Reshaping a minibinder against a PIN domain nuclease

The target, a PIN domain nuclease or one domain of it: MRFLLDTHAFLWWMNDNKRLSDTVRFQIIAAEATFVSAATAWEIATKFRLGKLPEAAAFAHELPARIEAVGFNELAVTVAHGQLAGELHGAPADPFDRMLIAQARLEGLTLISNEALFDMHGIDRLW

The starting design, an 80-residue minibinder: MKELEEQRKTLVEMGKNVKTDKDYEHYIRVLKYFAKLVISYSEENPGEDFSIVELRARGVVLRISKKGDELTVIFEEKEQ

In silico complex, binder last:
């Protein structure tokens, strides 16, 4: 399976937070590939700069290097991703979440997320 | 215990599909993480006996069992 991490799942991975369960961690480790979106990087960098994400202090300035170091893959945002994110009908309102949903759908990735609401958009989700 | 059995099944399938040195390195990382999960499970369930007989890939064998309070972990590597 090929995964896309939502932003919370990525933060919990990087911080060894138990909200990301050992069962989900096994799936991530066993996966063919795991991706981190440029949208997640944008969200983290933005919130860290604004003082709203102190738990990212160890890696917020080094995201590409840290993503590579843990064996994850970067996922760039395309125009097609942006268009679909804008076109989604209904929740969520958060543009970062909408981008992740769009990318998971267009790239055929399973989204690692605890947000059951995202299921309405025809994606595969693991939690 | 059901989750550990599903994870064991994943490792069995991965072991059958090891073709390259990269596949082997990945398999070993997953196998080591699985052993960690079994150890954690045994600590969280001190009265539960179990036996896990694992499969090999390229001469690697992992066996984990618990009887009473005694946990046995056997990890064998053989050269390819």
């Amino acid at each position: 399976m090929r995964f896309l991490l939502d932003t919370h799942a990525f933060l919990w991975w990087m911080n060894d937070n138990k909200r990301l369960s050992d069962t989900v961690r096994f799936q991530i480790i066993a996966a063919e590939a795991t991706f981190v979106s440029a949208a997640t990087a944008w969200e983290i960098a933005t919130k860290f700069r604004l003082g709203k994400l102190p738990e990212a202090a160890a890696f917020a300035h080094e995201l590409p290097a840290r993503i590579e170091a843990v064996g994850f893959n970067e996922l760039a945002v395309t125009v097609a991703h942006g268009q679909l994110a804008g076109e989604l009908h209904g929740a969520p309102a958060d543009p970062f979440d909408r981008m992740l949903i769009a990318q998971a759908r267009l790239e055929g990735l399973t989204l690692i997320s605890n947000e059951a609401l995202f299921d309405m958009h025809g994606i595969d989700r693991l939690w | 215990m059901k989750e550990l059995e599903e994870q064991r099944k994943t490792l069995v399938e991965m072991g059958k599909n090891v073709k390259t040195d990269k596949d082997y390195e990945h398999y070993i990382r997953v196998l080591k993480y699985f052993a960690k999960l079994v150890i954690s499970y045994s600590e969280e369930n001190p009265g539960e006996d179990f036996s896990i007989v694992e499969l090999r890939a390229r001469g690697v064998v992992l066996r984990i069992s618990k009887k009473g309070d005694e946990l046995t972990v056997i990890f064998e590597e053989k050269e390819q």

The site was a mostly helical stretch of the target from Asp22 to Ala31, with polar Asp22, Thr23 and Arg25 beside hydrophobic Phe26, Ile29 and Ala30. The binder faced it with its first two helices. Every swap below was made in the binder, starting from the best version so far, the working design. All structures and binding effects were computed, with nothing measured in the lab.

1. The first trial changed glutamate 3 to glutamine and phenylalanine 34 to proline. Glu3 had hydrogen-bonded to the target's Thr23, and Phe34 had rested against its Phe26. The predicted effect was to weaken binding greatly. No reliable complex emerged, perhaps because proline both removed an aromatic contact and disturbed the second helix.

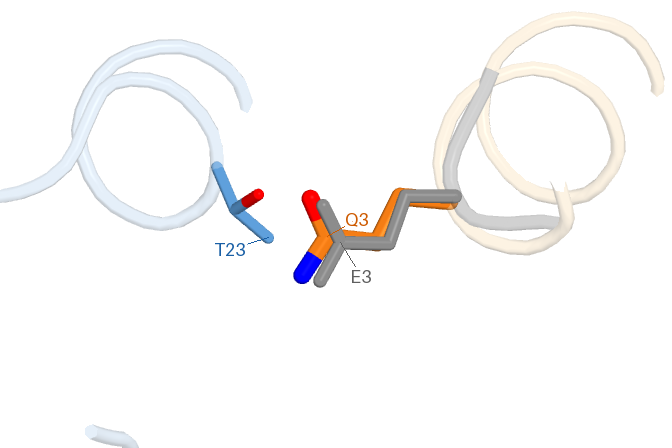
Glutamate 3 to glutamine near the target's Thr23, overlaid on the earlier pose, with the old side chain gray, the new one orange and target residues blue. The close-ups each come from a single predicted structure, whose polar contacts are dashed; only those that persist from model to model count as bonds in the text.

2. Next came glutamine 7 to methionine and tyrosine 33 to phenylalanine. Gln7 had touched the target's Phe26, while Tyr33 had hydrogen-bonded to its Asp22 and lain against its Arg25, Phe26 and Ile29. All told, this variant was predicted to bind more strongly, and it became the working design. Met7 reached the target's Thr23 as well as Phe26, and Phe33 kept the ring's packing without the hydrogen bond. The binder's Leu37 lost contact with that Phe26. A more hydrophobic face probably suited the patch, though neither swap was tested alone.

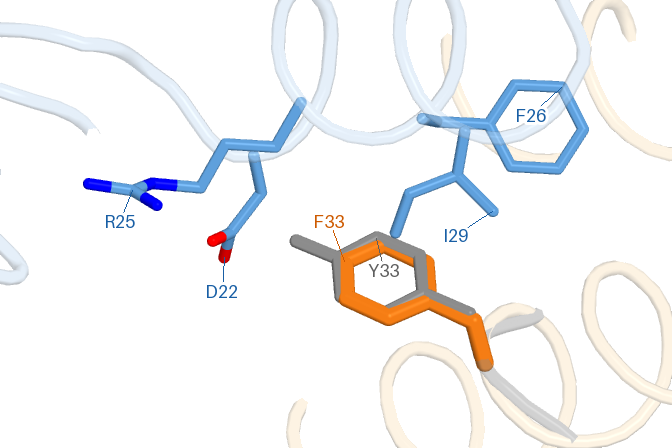
Tyrosine 33 to phenylalanine beside the target's Asp22, Arg25, Phe26 and Ile29.

3. This trial combined glutamate 3 to isoleucine, methionine 7 to phenylalanine and phenylalanine 33 to tyrosine. Glu3 now only grazed the target's Thr23, Met7 covered its Thr23 and Phe26, and Phe33 met its Arg25, Phe26 and Ile29. Modeling suggested a large loss of affinity. All three replacements kept the same partners, so the contacts did not explain the drop. Tyr33 did not recover its earlier hydrogen bond.

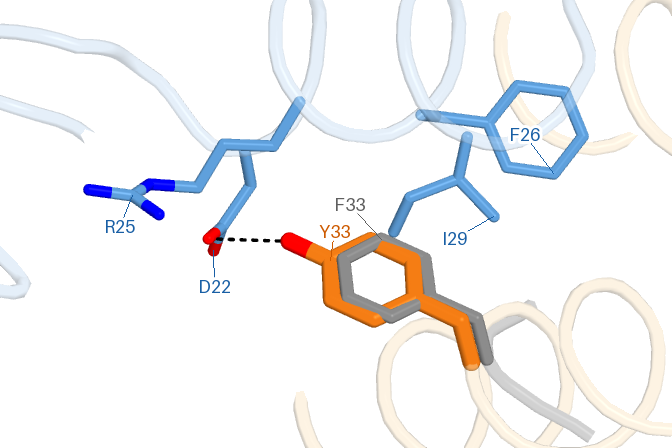
Phenylalanine 33 to tyrosine with the target's Asp22, Arg25, Phe26 and Ile29.

4. The swaps were valine 30 to proline, leucine 55 to isoleucine and glutamate 79 to proline. Only Val30 had steady contacts, with the target's Phe26, Ile29 and Ala30. This form performed worse than the working design in the prediction. Pro30 kept those contacts and Phe33 gained one with the target's Asp22, but His26 lost its hydrogen bond to the backbone of the target's Ile29. Proline may have distorted the helix one turn from His26.

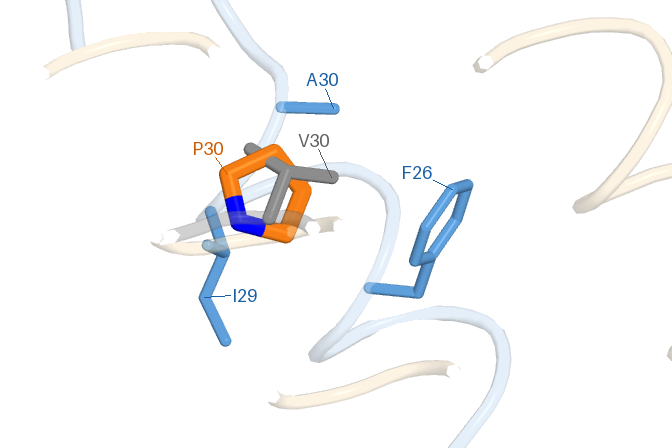
Valine 30 to proline against the target's Phe26, Ile29 and Ala30.

5. Here the swaps were glutamate 3 to aspartate, leucine 11 to isoleucine and leucine 37 to glutamate. Glu3 had brushed the target's Thr23, Leu11 had touched its Phe26, and Leu37 its Asp22. With these in place, the binder was predicted to fall far short of the working design. Asp3 hydrogen-bonded to the target's Thr23, though Met7 lost contact there, and Ile11 still met its Phe26. Glu37 put a negative charge beside the target's Asp22, making repulsion a likely contributor.

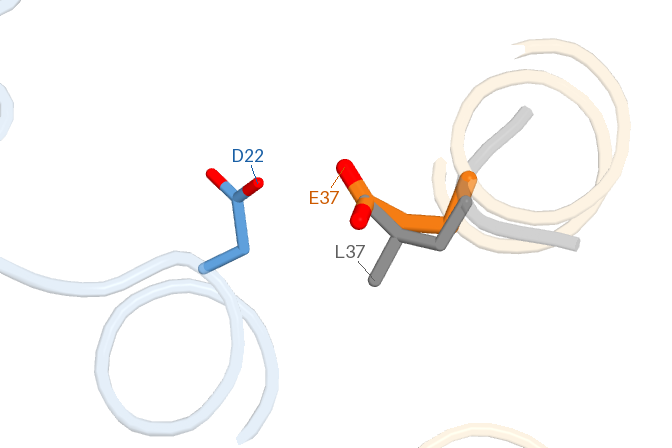
Leucine 37 to glutamate next to the target's Asp22.

6. This trial took glutamate 3 to leucine, valine 30 to tyrosine and phenylalanine 33 to glutamate. Glu3 had skimmed the target's Thr23, while Val30 and Phe33 had shared its Phe26 and Ile29. Together the swaps sharply weakened predicted binding. The binder found no dependable placement, plausibly because a bulky ring and a charge had both entered a snug hydrophobic contact.

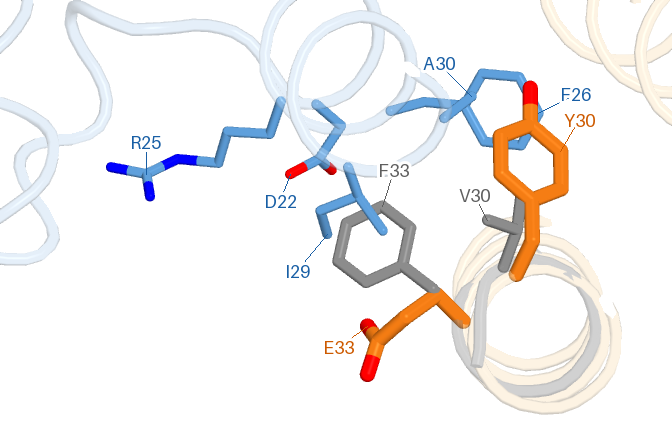
Valine 30 to tyrosine and phenylalanine 33 to glutamate, overlaid on the earlier pose near the target's Phe26, Ile29 and Ala30.

7. Methionine 7 to arginine was paired with phenylalanine 33 to methionine. Both old residues had leaned on the target's Phe26, one from each helix. Overall, the variant was expected to bind far more weakly. Its position on the target was uncertain. Adding a charge on one side of that ring and removing an aromatic partner on the other may have loosened the grip.

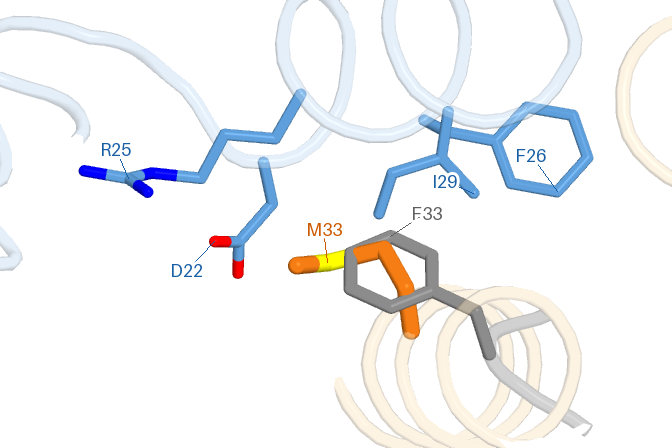
Phenylalanine 33 to methionine by the target's Asp22, Arg25, Phe26 and Ile29.

8. Next were lysine 19 to arginine, leucine 37 to valine and serine 40 to arginine. Leu37 had touched the target's Asp22, and the other two had no steady contact. Modeling suggested a gain in affinity, and this became the working design. Val37 kept the contact, loop residue Arg19 made none, and Arg40 formed a salt bridge with the target's Asp22. That charge pairing was the likeliest reason, although the swaps came together.

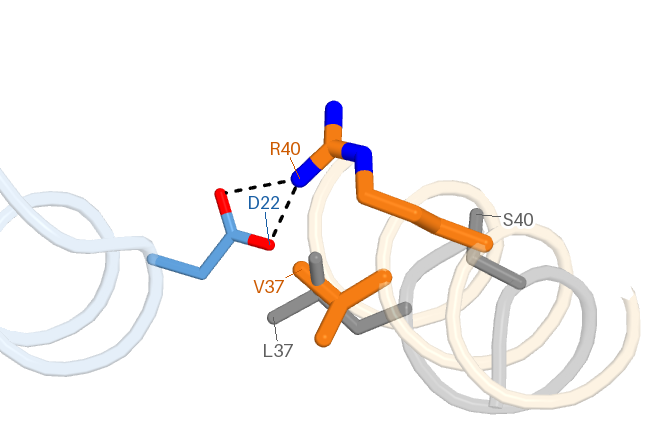
Leucine 37 to valine and serine 40 to arginine near the target's Asp22.

9. This trial changed methionine 7 to glutamine and threonine 10 to serine. Both had contacted the target's Phe26, and Met7 also its Thr23. The new form did far worse than the working design in the model. No trustworthy arrangement appeared, possibly because both swaps stripped nonpolar surface from the first helix.

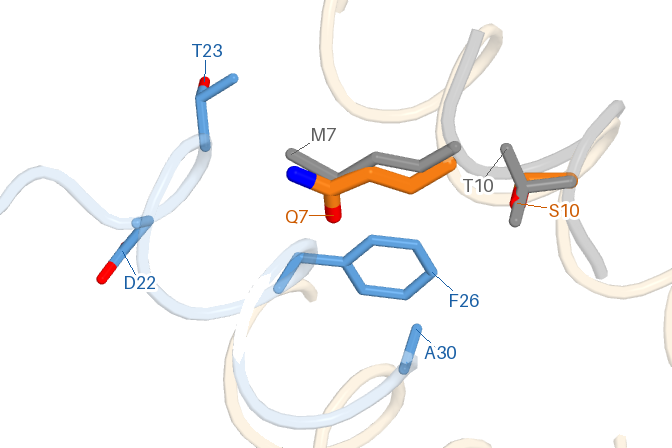
Methionine 7 to glutamine and threonine 10 to serine, with the target's Thr23 and Phe26.

10. The swaps were leucine 11 to methionine, arginine 29 to glutamate and phenylalanine 34 to valine. Leu11 and Phe34 had pressed on the target's Phe26, and Arg29 had grazed its Ile29. With these changes, the binder was predicted to underperform the working design by a wide margin. Those contacts persisted, but Met7 lost the target's Thr23. The smaller Val34 may have enclosed the target's Phe26 less fully.

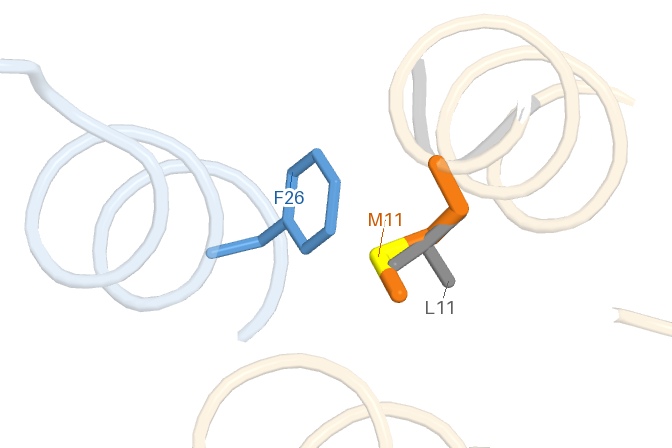
Leucine 11 to methionine beside the target's Phe26.

11. Arginine 29 to isoleucine came with phenylalanine 33 to valine. Arg29 had only brushed the target's Ile29, whereas Phe33 had spanned its Arg25, Phe26 and Ile29. The computed effect was much weaker binding. The model could not place the binder with confidence. Valine was probably too short to cover the same surface, and branched side chains like these two also tend to suit helices less well.

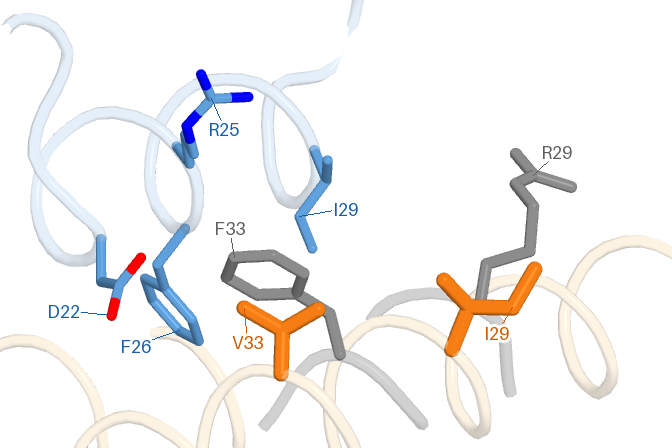
Phenylalanine 33 to valine and arginine 29 to isoleucine, facing the target's Arg25, Phe26 and Ile29.

12. This trial combined histidine 26 to tryptophan, phenylalanine 33 to tryptophan and arginine 40 to asparagine. His26 had touched the target's Ala30 and hydrogen-bonded to its backbone at Ile29 and Ala31. Phe33 had covered the target's hydrophobic patch, and Arg40 had paired with its Asp22. On balance, the variant was predicted to bind far more weakly. No convincing complex formed. The larger rings may have crowded the interface, and asparagine could not supply a salt bridge.

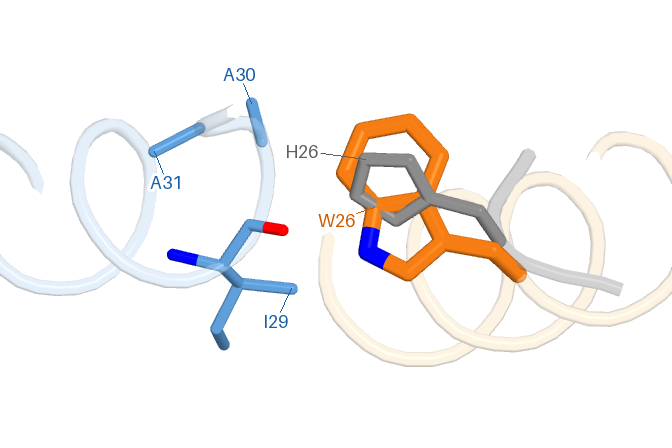
Histidine 26 to tryptophan, overlaid on the earlier pose by the target's Ile29, Ala30 and Ala31.

13. Methionine 7 to glutamine and arginine 40 to serine restored two starting residues. Met7 had contacted the target's Thr23 and Phe26, and Arg40 its Asp22. Modeling suggested that the binder lost much affinity. Gln7 reached only the target's Phe26, and Ser40 made no steady contact. At least one of the two reverted residues therefore seemed important.

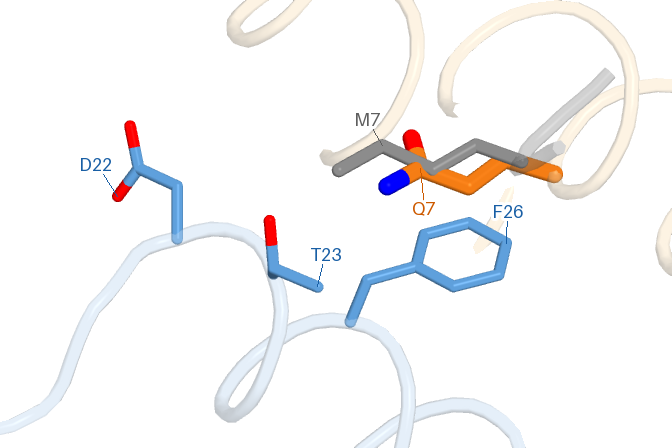
Methionine 7 to glutamine with the target's Asp22, Thr23 and Phe26.

14. Next came arginine 8 to lysine in the first helix and valine 53 to glycine in a loop. Neither old residue had steadily touched the target. This form performed better than the working design in the prediction and replaced it. The new residues made no steady contacts either, leaving the gain unexplained by the interface.

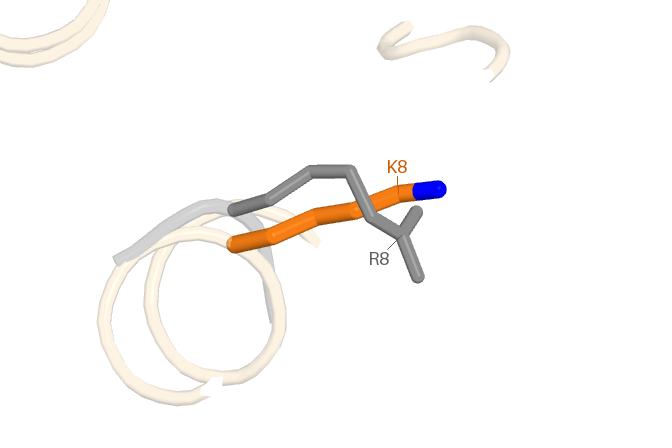
Arginine 8 to lysine, with no target residue close enough to draw.

15. The swaps were leucine 11 to isoleucine and valine 30 to glutamate. Both old residues had met the target's Phe26, and Val30 also its Ile29 and Ala30. Carrying these, the binder trailed far behind the working design in predicted binding. No reliable pose remained. Burying a charge against hydrophobic residues was the more likely cause, though Ile11 may have contributed.

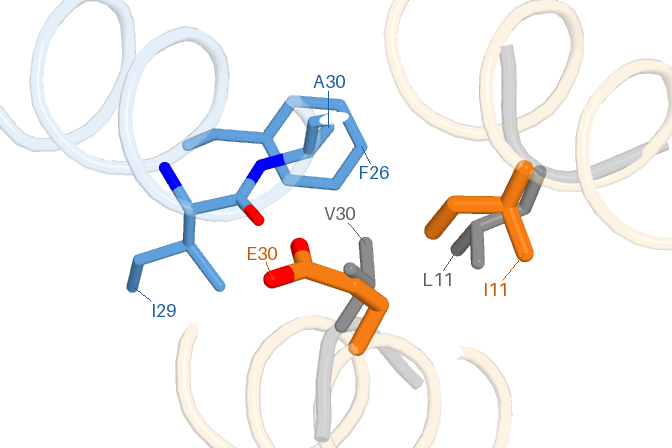
Valine 30 to glutamate and leucine 11 to isoleucine, overlaid on the earlier pose at the target's Phe26, Ile29 and Ala30.

16. This trial changed phenylalanine 33 to leucine and phenylalanine 34 to histidine. Both rings had flanked the target's Phe26, with Phe33 also reaching its Arg25 and Ile29. The pair of swaps greatly weakened modeled binding. The binder's placement became doubtful, perhaps because leucine offered less surface and histidine was too polar.

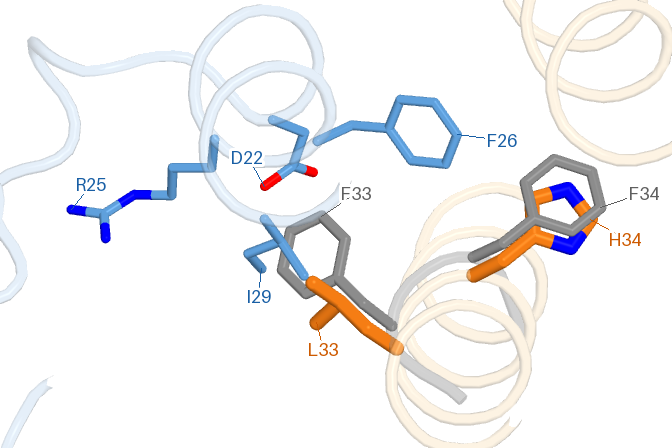
Phenylalanine 33 to leucine and phenylalanine 34 to histidine, overlaid on the earlier pose near the target's Arg25, Phe26 and Ile29.

17. Phenylalanine 33 to methionine was paired with arginine 40 to lysine. Phe33 had lain across the target's Arg25, Phe26 and Ile29, and Arg40 had bridged to its Asp22. All told, the variant was expected to bind much more weakly. Met33 traded the target's Arg25 for Asp22, Lys40 only grazed that aspartate, and His26 lost contact with the target's Ala30. Keeping hydrophobicity and charge was apparently not enough without the right shapes.

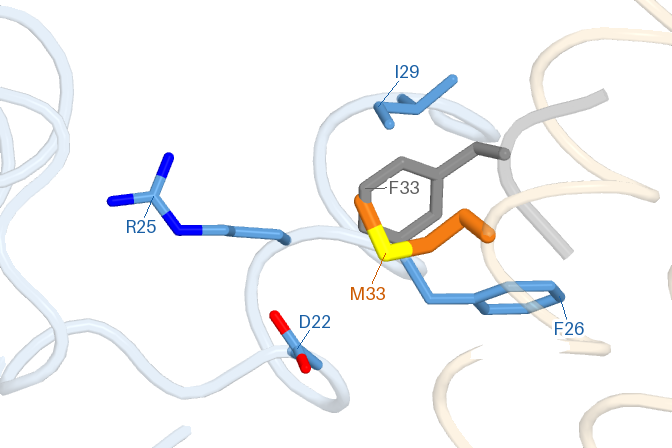
Phenylalanine 33 to methionine among the target's Asp22, Arg25, Phe26 and Ile29.

18. Here the swaps were methionine 14 to tryptophan and histidine 26 to phenylalanine. Met14 had skimmed the target's Ala30, while His26 had touched it and hydrogen-bonded to the backbone of the target's Ile29. Modeling suggested a steep loss of affinity. No credible complex was found. Phenylalanine could not make that hydrogen bond, and tryptophan may have been too bulky.

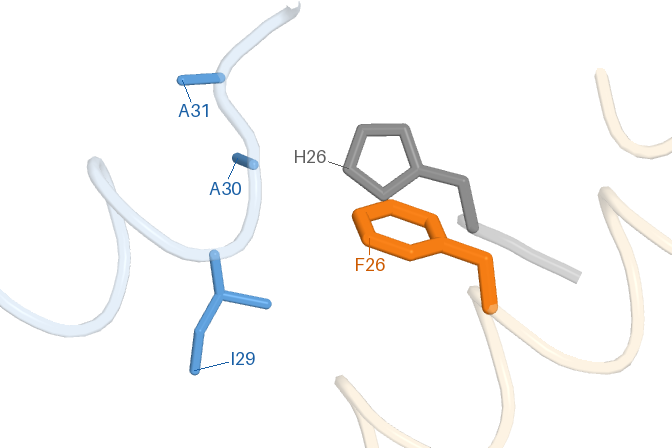
Histidine 26 to phenylalanine near the target's Ile29, Ala30 and Ala31.

The best design came from trial 14 and carried the swaps of trials 2, 8 and 14. It had a confidently modeled interface and was predicted to bind far better than the start.

Its sequence: MKELEEMKKTLVEMGKNVRTDKDYEHYIRVLKFFAKVVIRYSEENPGEDFSIGELRARGVVLRISKKGDELTVIFEEKEQ

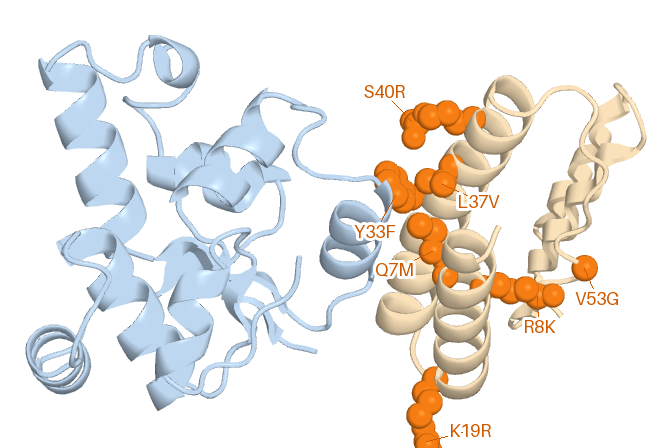
The final complex, with the target pale blue, the binder pale orange and side chains that differ from the start as orange spheres.

The predictions favored a close, largely hydrophobic fit around the target's Phe26, built from the binder's Met7, Thr10, Leu11, Val30, Phe33 and Phe34. Position 7 did best with flexible methionine, which also reached the target's Thr23. Position 30 suited compact valine against the target's Ile29 and Ala30, and positions 33 and 34 suited phenylalanine.

At the edges, the predictions favored specific polar partners: His26 for the backbone of the target's Ile29, and Arg40 for its Asp22, with uncharged Val37 alongside. Glu3 hydrogen-bonded to the target's Thr23, though not in every model.

They argued against proline in the second helix, charges in the hydrophobic patch, an acid beside the target's Asp22, and larger or smaller substitutes for the central residues. Because every trial combined swaps, these preferences remained inferences about individual positions.